Target, an Enterobacteriaceae filamentous hemagglutinin N-terminal domain-containing protein: EGKAANVMVANPYGITCNGCGFINTPQVTLTTGKPVFDASGNLQALDVKKGSITIEGQGLDASSSDALSIISRATEVNAAIHARDLKVVAGANRVGADGSVQAQQGEGRAPTVAVDTGALGGMYANRIHLVSSEKGVGVNLGNLNARQGDITLDASGKLTVTNSLASGA

Starting minibinder, 84 residues: MSEKKERRYNLIIEMVDEDGNEFRIPLILDTEDDDEGFFIMVTNKNIKRVRARLTDEDGSFEFELEYSEKTGSFVLRERPRRPQ

This is the structural model for those sequences.
């Protein structure tokens, strides 16, 4: 009773959040992947080959959502992300509905940095899971804070931390 | 030296549940002329309708998302080109 909506927004060319918030939206997915559906019309996978998701300005508030997934070829974090369970998947991937991440060929030039956190950026969540699959493409992390759980980082390229990582209860 | 034109849309996704409560999600979408569309899916049995309003420098236009009984989801699979 009082159930809320799961929302997915997909745009291969990119999505920018400047003060976006999610109320009564327990599962939120922002992606540059193209949805792939099975014969029954159920989402099977997201095919990510390009596009960036950018958090800027007033940031992204998903603190009322159970989970936020950001699935794109590159992610630019130039303002705060607030979430509970935060998952960031960067790279040219096929991301299955089961959560699998399979690297694939991207379109055009690979990004210089897969996840790039600016001076005003940060990820503040209960738990943070970050996957960067594209070979040779690094990750620049700034403030990451997992208030209640682990920070899991699975990066194929160089991992650079310019500010702080915090994990704790 | 005219180049392909990239466009940015302010997107507002408006959802109304069966109790009449309204929820809005503002985002910004990048697009390029005559290429791939965007996709919005809203899955919940308690949502009555979903609308997507896009605004750029030329004005606003709005889609009501189609309900798919097969998946139980409101879906906008492609966005038609803005009329000239």
């Amino acid at each position: 009773e009082g159930k809320a909506a799961n929302v997915m927004v997909a745009n291969p060319y990119g999505i920018t959040c400047n003060g976006c918030g999610f109320i009564n939206t327990p599962q939120v997915t922002l992606t540059t992947g193209k949805p792939v559906f099975d014969a029954s019309g159920n989402l099977q996978a997201l095919d990510v080959k390009k596009g960036s998701i950018t958090i800027e300005g007033q940031g992204l508030d998903a603190s009322s959502s159970d989970a936020l997934s950001i699935i794109s070829r590159a992610t630019e974090v130039n303002a705060a992300i607030h979430a509970r369970d935060l998952k960031v998947v960067a790279g040219a991937n096929r991301v299955g509905a089961d959560g699998s991440v399979q690297a694939q060929q991207g379109e055009g030039r690979a990004p210089t940095v897969a996840v790039d956190t600016g001076a005003l950026g940060g990820m503040y969540a209960n738990r943070i899971h970050l996957v960067s699959s594209e070979k040779g493409v690094g990750v620049n992390l700034g403030n990451l804070n997992a208030r209640q759980g682990d920070i899991t980082l699975d990066a194929s390229g160089k991992l650079t931390v310019t500010n702080s990582l915090a994990s704790g209860a | 030296m005219s180049e392909k034109k990239e466009r940015r849309y302010n997107l507002i996704i408006e959802m109304v549940d069966e109790d009449g409560n309204e929820f809005r999600i503002p985002l910004i979408l990048d697009t390029e002329d005559d290429d791939e569309g965007f996709f919005i899916m809203v899955t919940n049995k308690n949502i009555k309708r979903v609308r997507a309003r896009l605004t750029d420098e030329d004005g606003s236009f709005e889609f009501e998302l189609e309900y798919s009984e097969k998946t139980g989801s409101f879906v906008l699979r492609e966005r038609p080109r803005r009329p000239q």

The site offers strand edges for backbone pairing. The binder's second strand runs along target G14 and T16, and its third along target N6, M8 and A10. Nearby are the target's nonpolar V9, I15, C17, C20 and L30, its loop residue Y13, and its lysines K34 and K50.

All structures and binding outcomes here are computed predictions rather than measurements. Each candidate alters the incumbent, the best design so far, and residues belong to the binder unless marked as the target's.

## Candidate 1

What happens with K45G and T71L, both in loops?

Predicted affinity is higher, and both changes carry forward. K45 has no lasting contact, whereas G45 makes a backbone hydrogen bond with target A4. L71 keeps threonine's contact with target G41 and also reaches target F37, whose ring suits a nonpolar partner. Either change could be responsible.

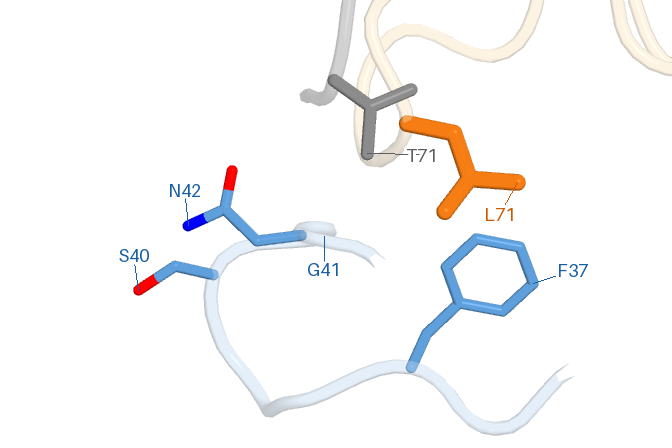
T71L, with the old side chain gray, the new one orange, and target F37, S40, G41 and N42 blue. Only one of the repeated predictions is pictured each time, with dashes for its possible hydrogen bonds; the description keeps to bonds found in a majority of the models.

## Candidate 2

How do L11Y, L27M, L29S and L71I fare together?

Predicted affinity is far lower. On the second strand, L27 nestles among target V9, I15, C17, C20 and L30, of which methionine retains only V9. S29 trades packing against target N11 for a hydrogen bond, I71 loses target G41, and Y11 finds no stable partner. Lost nonpolar packing at position 27 is a plausible cause, though it is not isolated.

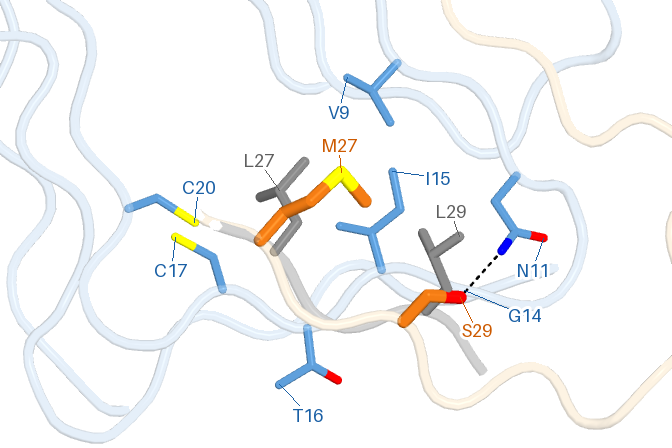
L27M and L29S beside target V9, N11, I15, C17 and C20.

## Candidate 3

What follows from I25V and D30H in the second strand?

The pair lowers predicted affinity. The shorter V25 keeps target F22 but loses target V7, and L27 slips from target C17. H30 preserves aspartate's backbone bonds, adds packing against target I15 and T16, and hydrogen-bonds to the latter. The nonpolar losses may outweigh these gains.

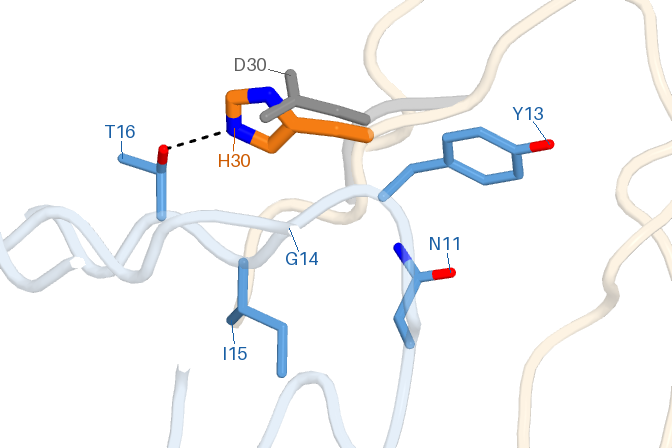
D30H with target N11, Y13, G14, I15 and T16.

## Candidate 4

Where do L27A, E32N, F38K and L71N leave the design?

They leave it with much lower predicted affinity. The binder cannot be placed reliably, so its new contacts are unknown. In the incumbent, L27 meets the nonpolar patch, while E32, F38 and L71 lie against target Y13, N11 and F37 respectively. Removing so much hydrophobic surface probably undermines the fit.

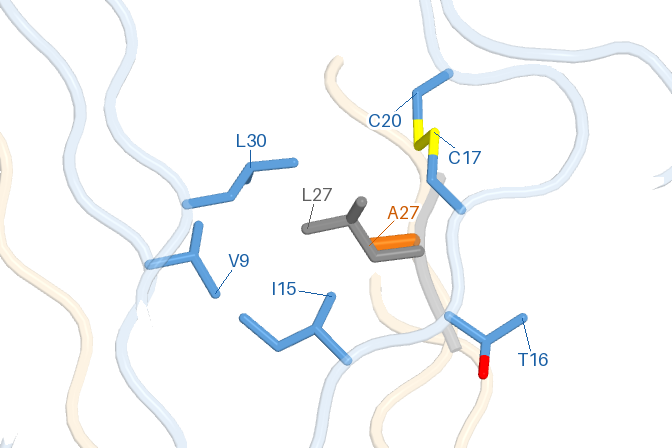
L27A with target V9, I15, C17, C20 and L30.

## Candidate 5

What comes of pairing L11F in the first strand with F38I in the third?

Predicted affinity is again far lower. F38 rests against target N11, but the smaller isoleucine only grazes that region. F11 loses leucine's faint contact with target V9. L27 also parts from target I15 and C17, and L29 from target N11, suggesting that the disturbance spreads to the second strand.

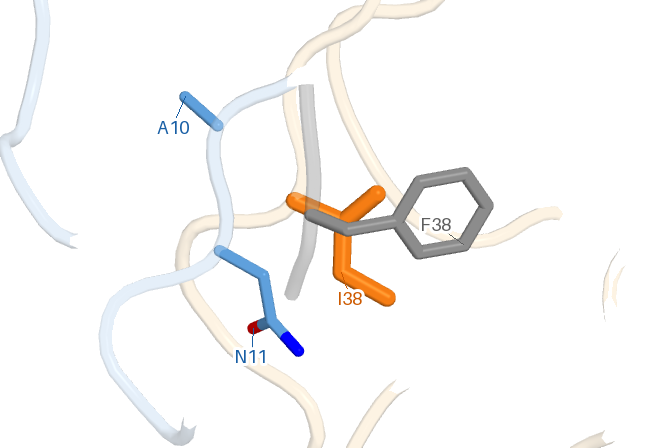
F38I beside target A10 and N11.

## Candidate 6

How does the binder respond to R24A, D30P, M41R and G45P?

Its predicted affinity is lower. Proline has no backbone NH to donate, which probably explains why P30 loses the backbone bond with target G14 and may be why P45 loses the one with target A4. R41 retains methionine's pairing with target M8, and position 24 stays marginal.

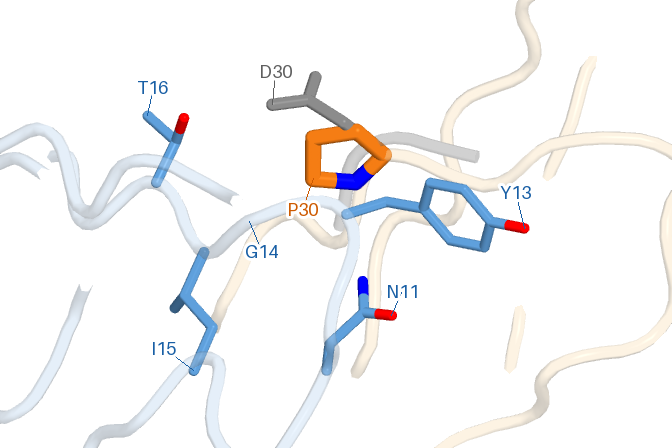
D30P alongside target N11, Y13, G14 and T16.

## Candidate 7

What is the effect of F23Q, D30H, R79K and P80L?

Predicted affinity is higher, making this candidate the incumbent. F23 lies against target N24, whereas Q23 meets target I23 and hydrogen-bonds to its backbone, as an amide side chain can. H30 again adds target I15 and T16, with a hydrogen bond to the threonine. In a loop, K79 stays clear of the target and L80 just brushes target N11.

The new polar contacts may help, but D30H also appears in candidate 3, so it does not guarantee a gain.

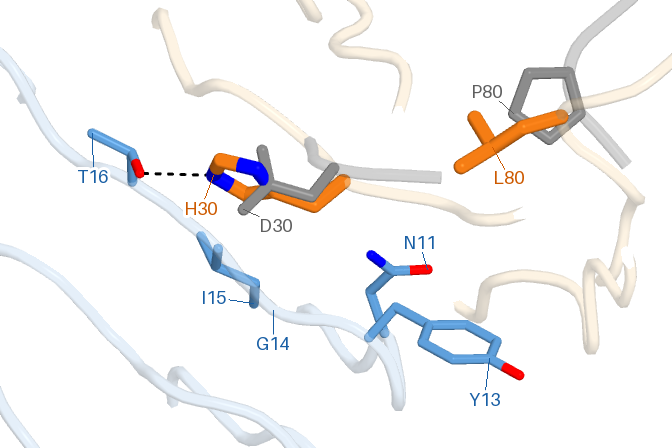
D30H and P80L with target N11, G14, I15 and T16.

## Candidate 8

Do D35N and T43G shift the prediction?

Predicted affinity is about the same, and the incumbent stays. Position 43 in the third strand pairs with target N6 through its backbone, which glycine can also do. The loop residue D35 has only a glancing contact with target Y13 to lose.

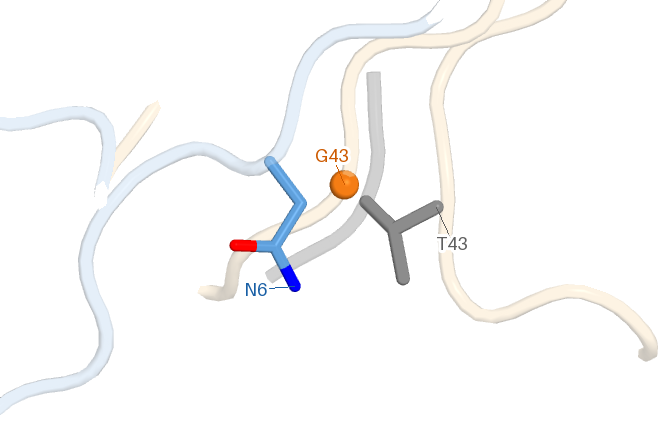
T43G opposite target N6.

## Candidate 9

What about the strand changes R8K and T31D?

They leave predicted affinity essentially unchanged and are not kept. In this incumbent R8 only skims target E56, and lysine has no persistent contact. Position 31 grazes target Y13 as either residue. Both positions appear peripheral here.

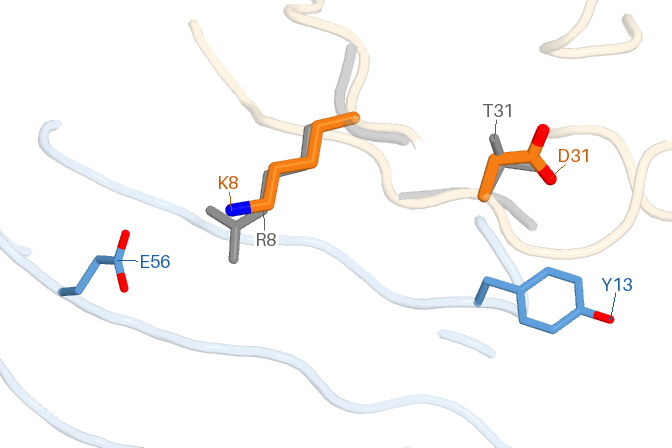
T31D and R8K with target Y13 and E56.

## Candidate 10

How does a candidate with I13L and L29K compare?

Its predicted affinity is level with the incumbent's, so neither change is adopted. K29 gives up leucine's contact with target I15 but still lies against target N11 and adds a hydrogen bond to it. Lysine's long carbon chain may partly stand in for leucine. Position 13, on the first strand, makes only light contact either way.

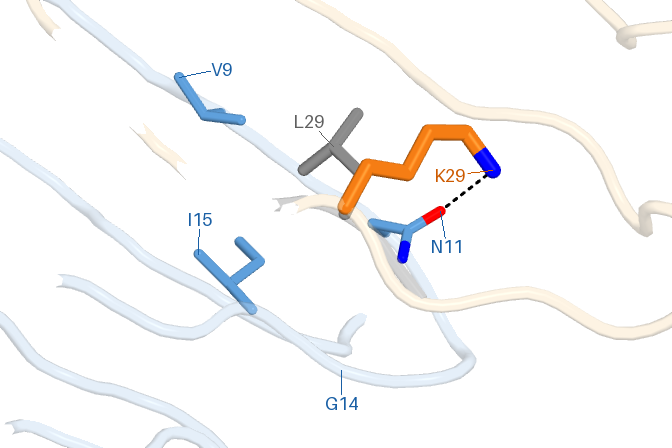
L29K near target V9, N11, G14 and I15.

## Candidate 11

What do the loop changes E32R and E36Q do?

Predicted affinity hardly moves, and the incumbent stands. Position 32 leans on target Y13 with either charge. Q36 replaces glutamate's salt bridges to target K34 and K50 with hydrogen bonds and removes a negative charge close to target E107. Those effects may balance.

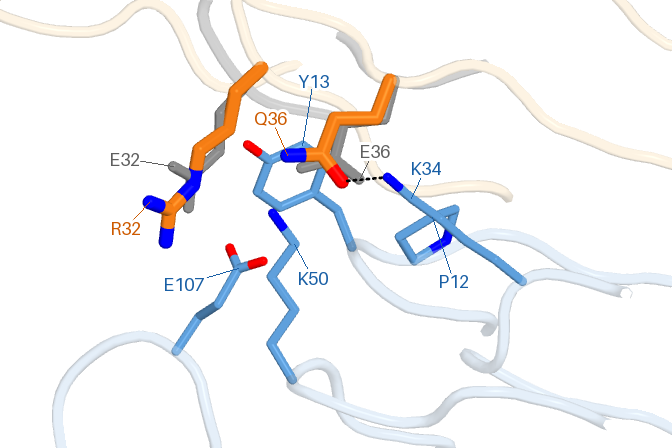
E36Q and E32R with target Y13, K34, K50 and E107.

## Candidate 12

What results from introducing tyrosines through M15Y and E36Y?

Lower predicted affinity results. Y36 loses glutamate's links to target K34 and K50 and scarcely reaches target Y13. On the first strand, Y15 meets target A5 instead of V7, while G45 loses its backbone bond to target A4. Since glutamine keeps the lysines engaged and is tolerated, losing them is a reasonable suspect.

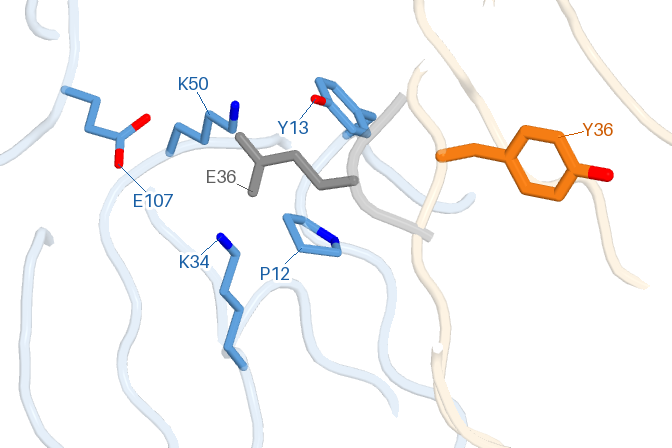
E36Y with target Y13, K34, K50 and E107.

## Candidate 13

Which way do Q23G, L27I, D34S and R77K move the design?

They move it toward lower predicted affinity. Isoleucine branches closer to the backbone than leucine and misses target C17 and L30, hinting that shape matters at position 27. G23 loses the hydrogen bond to target I23, and K77 a faint contact with target F37. A new bond from S34 to target Y13 apparently does not compensate.

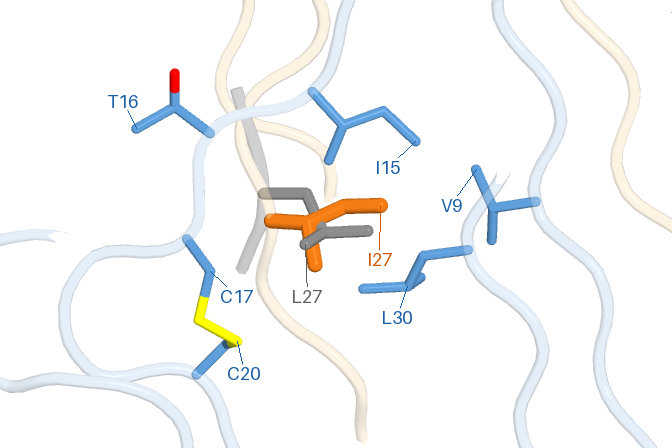
L27I beside target V9, I15, C17, C20 and L30.

## Candidate 14

What is the outcome of P26W, I28Q, L29A and E36K?

Predicted affinity is sharply lower. W26 extends beyond proline's contact with target C20 to target G21, F22 and I23, and Q28 adds a hydrogen bond to the backbone of target N18. However, A29 largely withdraws from target N11 and I15, Q23 loses target I23, and K36 forfeits the salt bridges. The target's lysines may repel K36, and the added contacts seem unable to offset the losses.

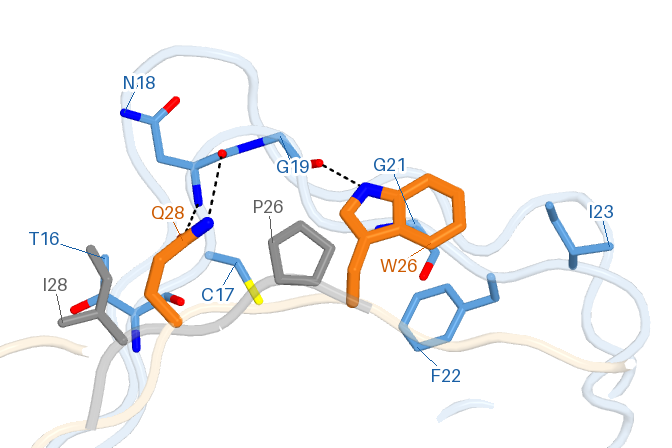
P26W and I28Q with target T16, N18, G21, F22 and I23.

## Candidate 15

How do Q23M, L27N, G45R and L71I work out?

Together they give far lower predicted affinity. The polar N27 holds only target C20 within the nonpolar patch, a likely mismatch. M23 loses the hydrogen bond to target I23, R45 the backbone pairing with target A4, and I71 the contact with target G41, so the cost may be shared.

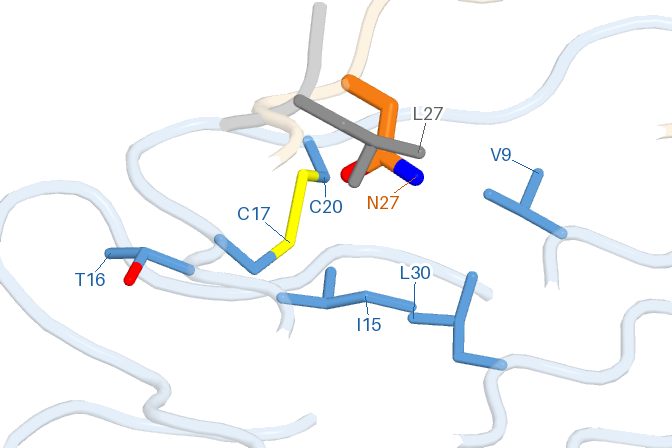
L27N with target V9, I15, C17, C20 and L30.

## Candidate 16

What happens when I25V and T43G are combined?

Predicted affinity holds roughly steady, and the incumbent remains. V25 keeps target F22, and G43 keeps the backbone bond to target N6. Unlike in candidate 3, I25 has no contact with target V7 to lose, which may explain why valine is tolerated here.

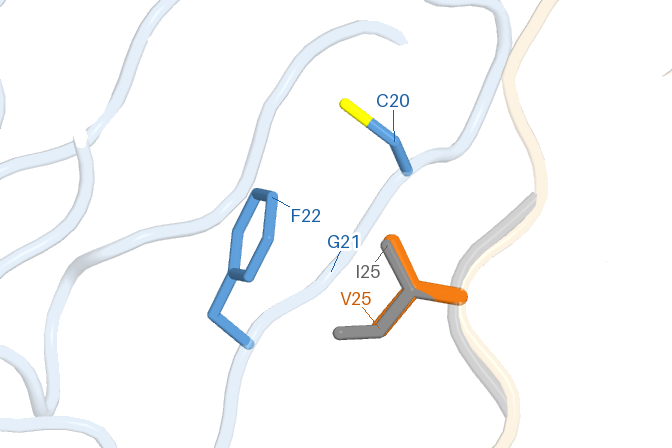
I25V beside target C20, G21 and F22.

## Candidate 17

What do E32Q, E36I, F38Y and K70V yield?

Predicted affinity comes out lower. The nonpolar I36 cannot reproduce glutamate's bonds to target K34 and K50, and V70 retains little of lysine's packing against target S40 and G41. Q32 and Y38 keep their respective partners, target Y13 and N11, making positions 36 and 70 the likelier causes.

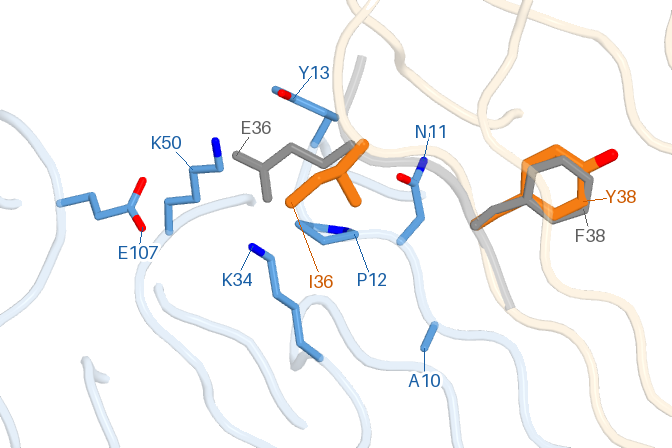
E36I and F38Y with target N11, Y13, K34 and K50.

## The resulting design

The best design is candidate 7, which carries F23Q, D30H, K45G, T71L, R79K and P80L and has a confidently modelled interface and higher predicted affinity than the start.

Its sequence: MSEKKERRYNLIIEMVDEDGNEQRIPLILHTEDDDEGFFIMVTNGNIKRVRARLTDEDGSFEFELEYSEKLGSFVLREKLRRPQ

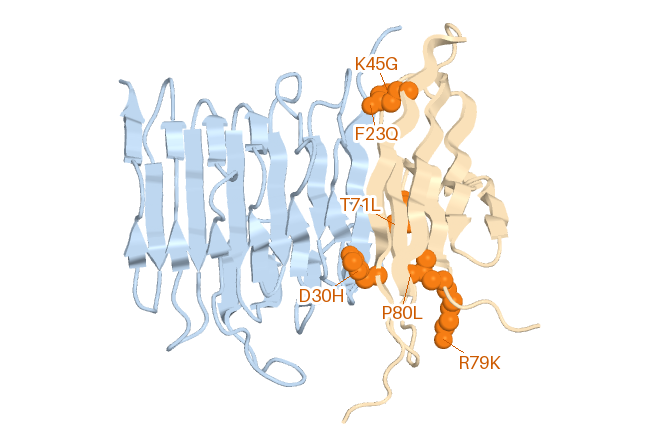
The whole final complex, with the target pale blue, the binder pale orange, and side chains that differ from the start as orange spheres.

## What this target wants

The predictions favor a binder that pairs with the target's backbone through positions 28 and 30 on one side and 39, 41, 43 and 45 on the other. Leucine at 27 covers the nonpolar patch best of the residues tried, while F39 and L71 supply hydrophobic partners for target F37. Because changes always come in groups, these individual preferences are inferences.

Around that core, the favored designs have glutamate or glutamine at 36 for the target's lysines, and a long side chain such as leucine or lysine at 29. The best combines hydrogen-bonding side chains at 23 and 30 with glycine at 45. Positions 8, 13, 31, 32, 35 and 43 tolerate at least some substitution.

The predictions disfavor candidates that replace L27, put proline at 30 and 45, shrink L29, introduce an aromatic ring at 11, or place a positive, aromatic or nonpolar residue at 36.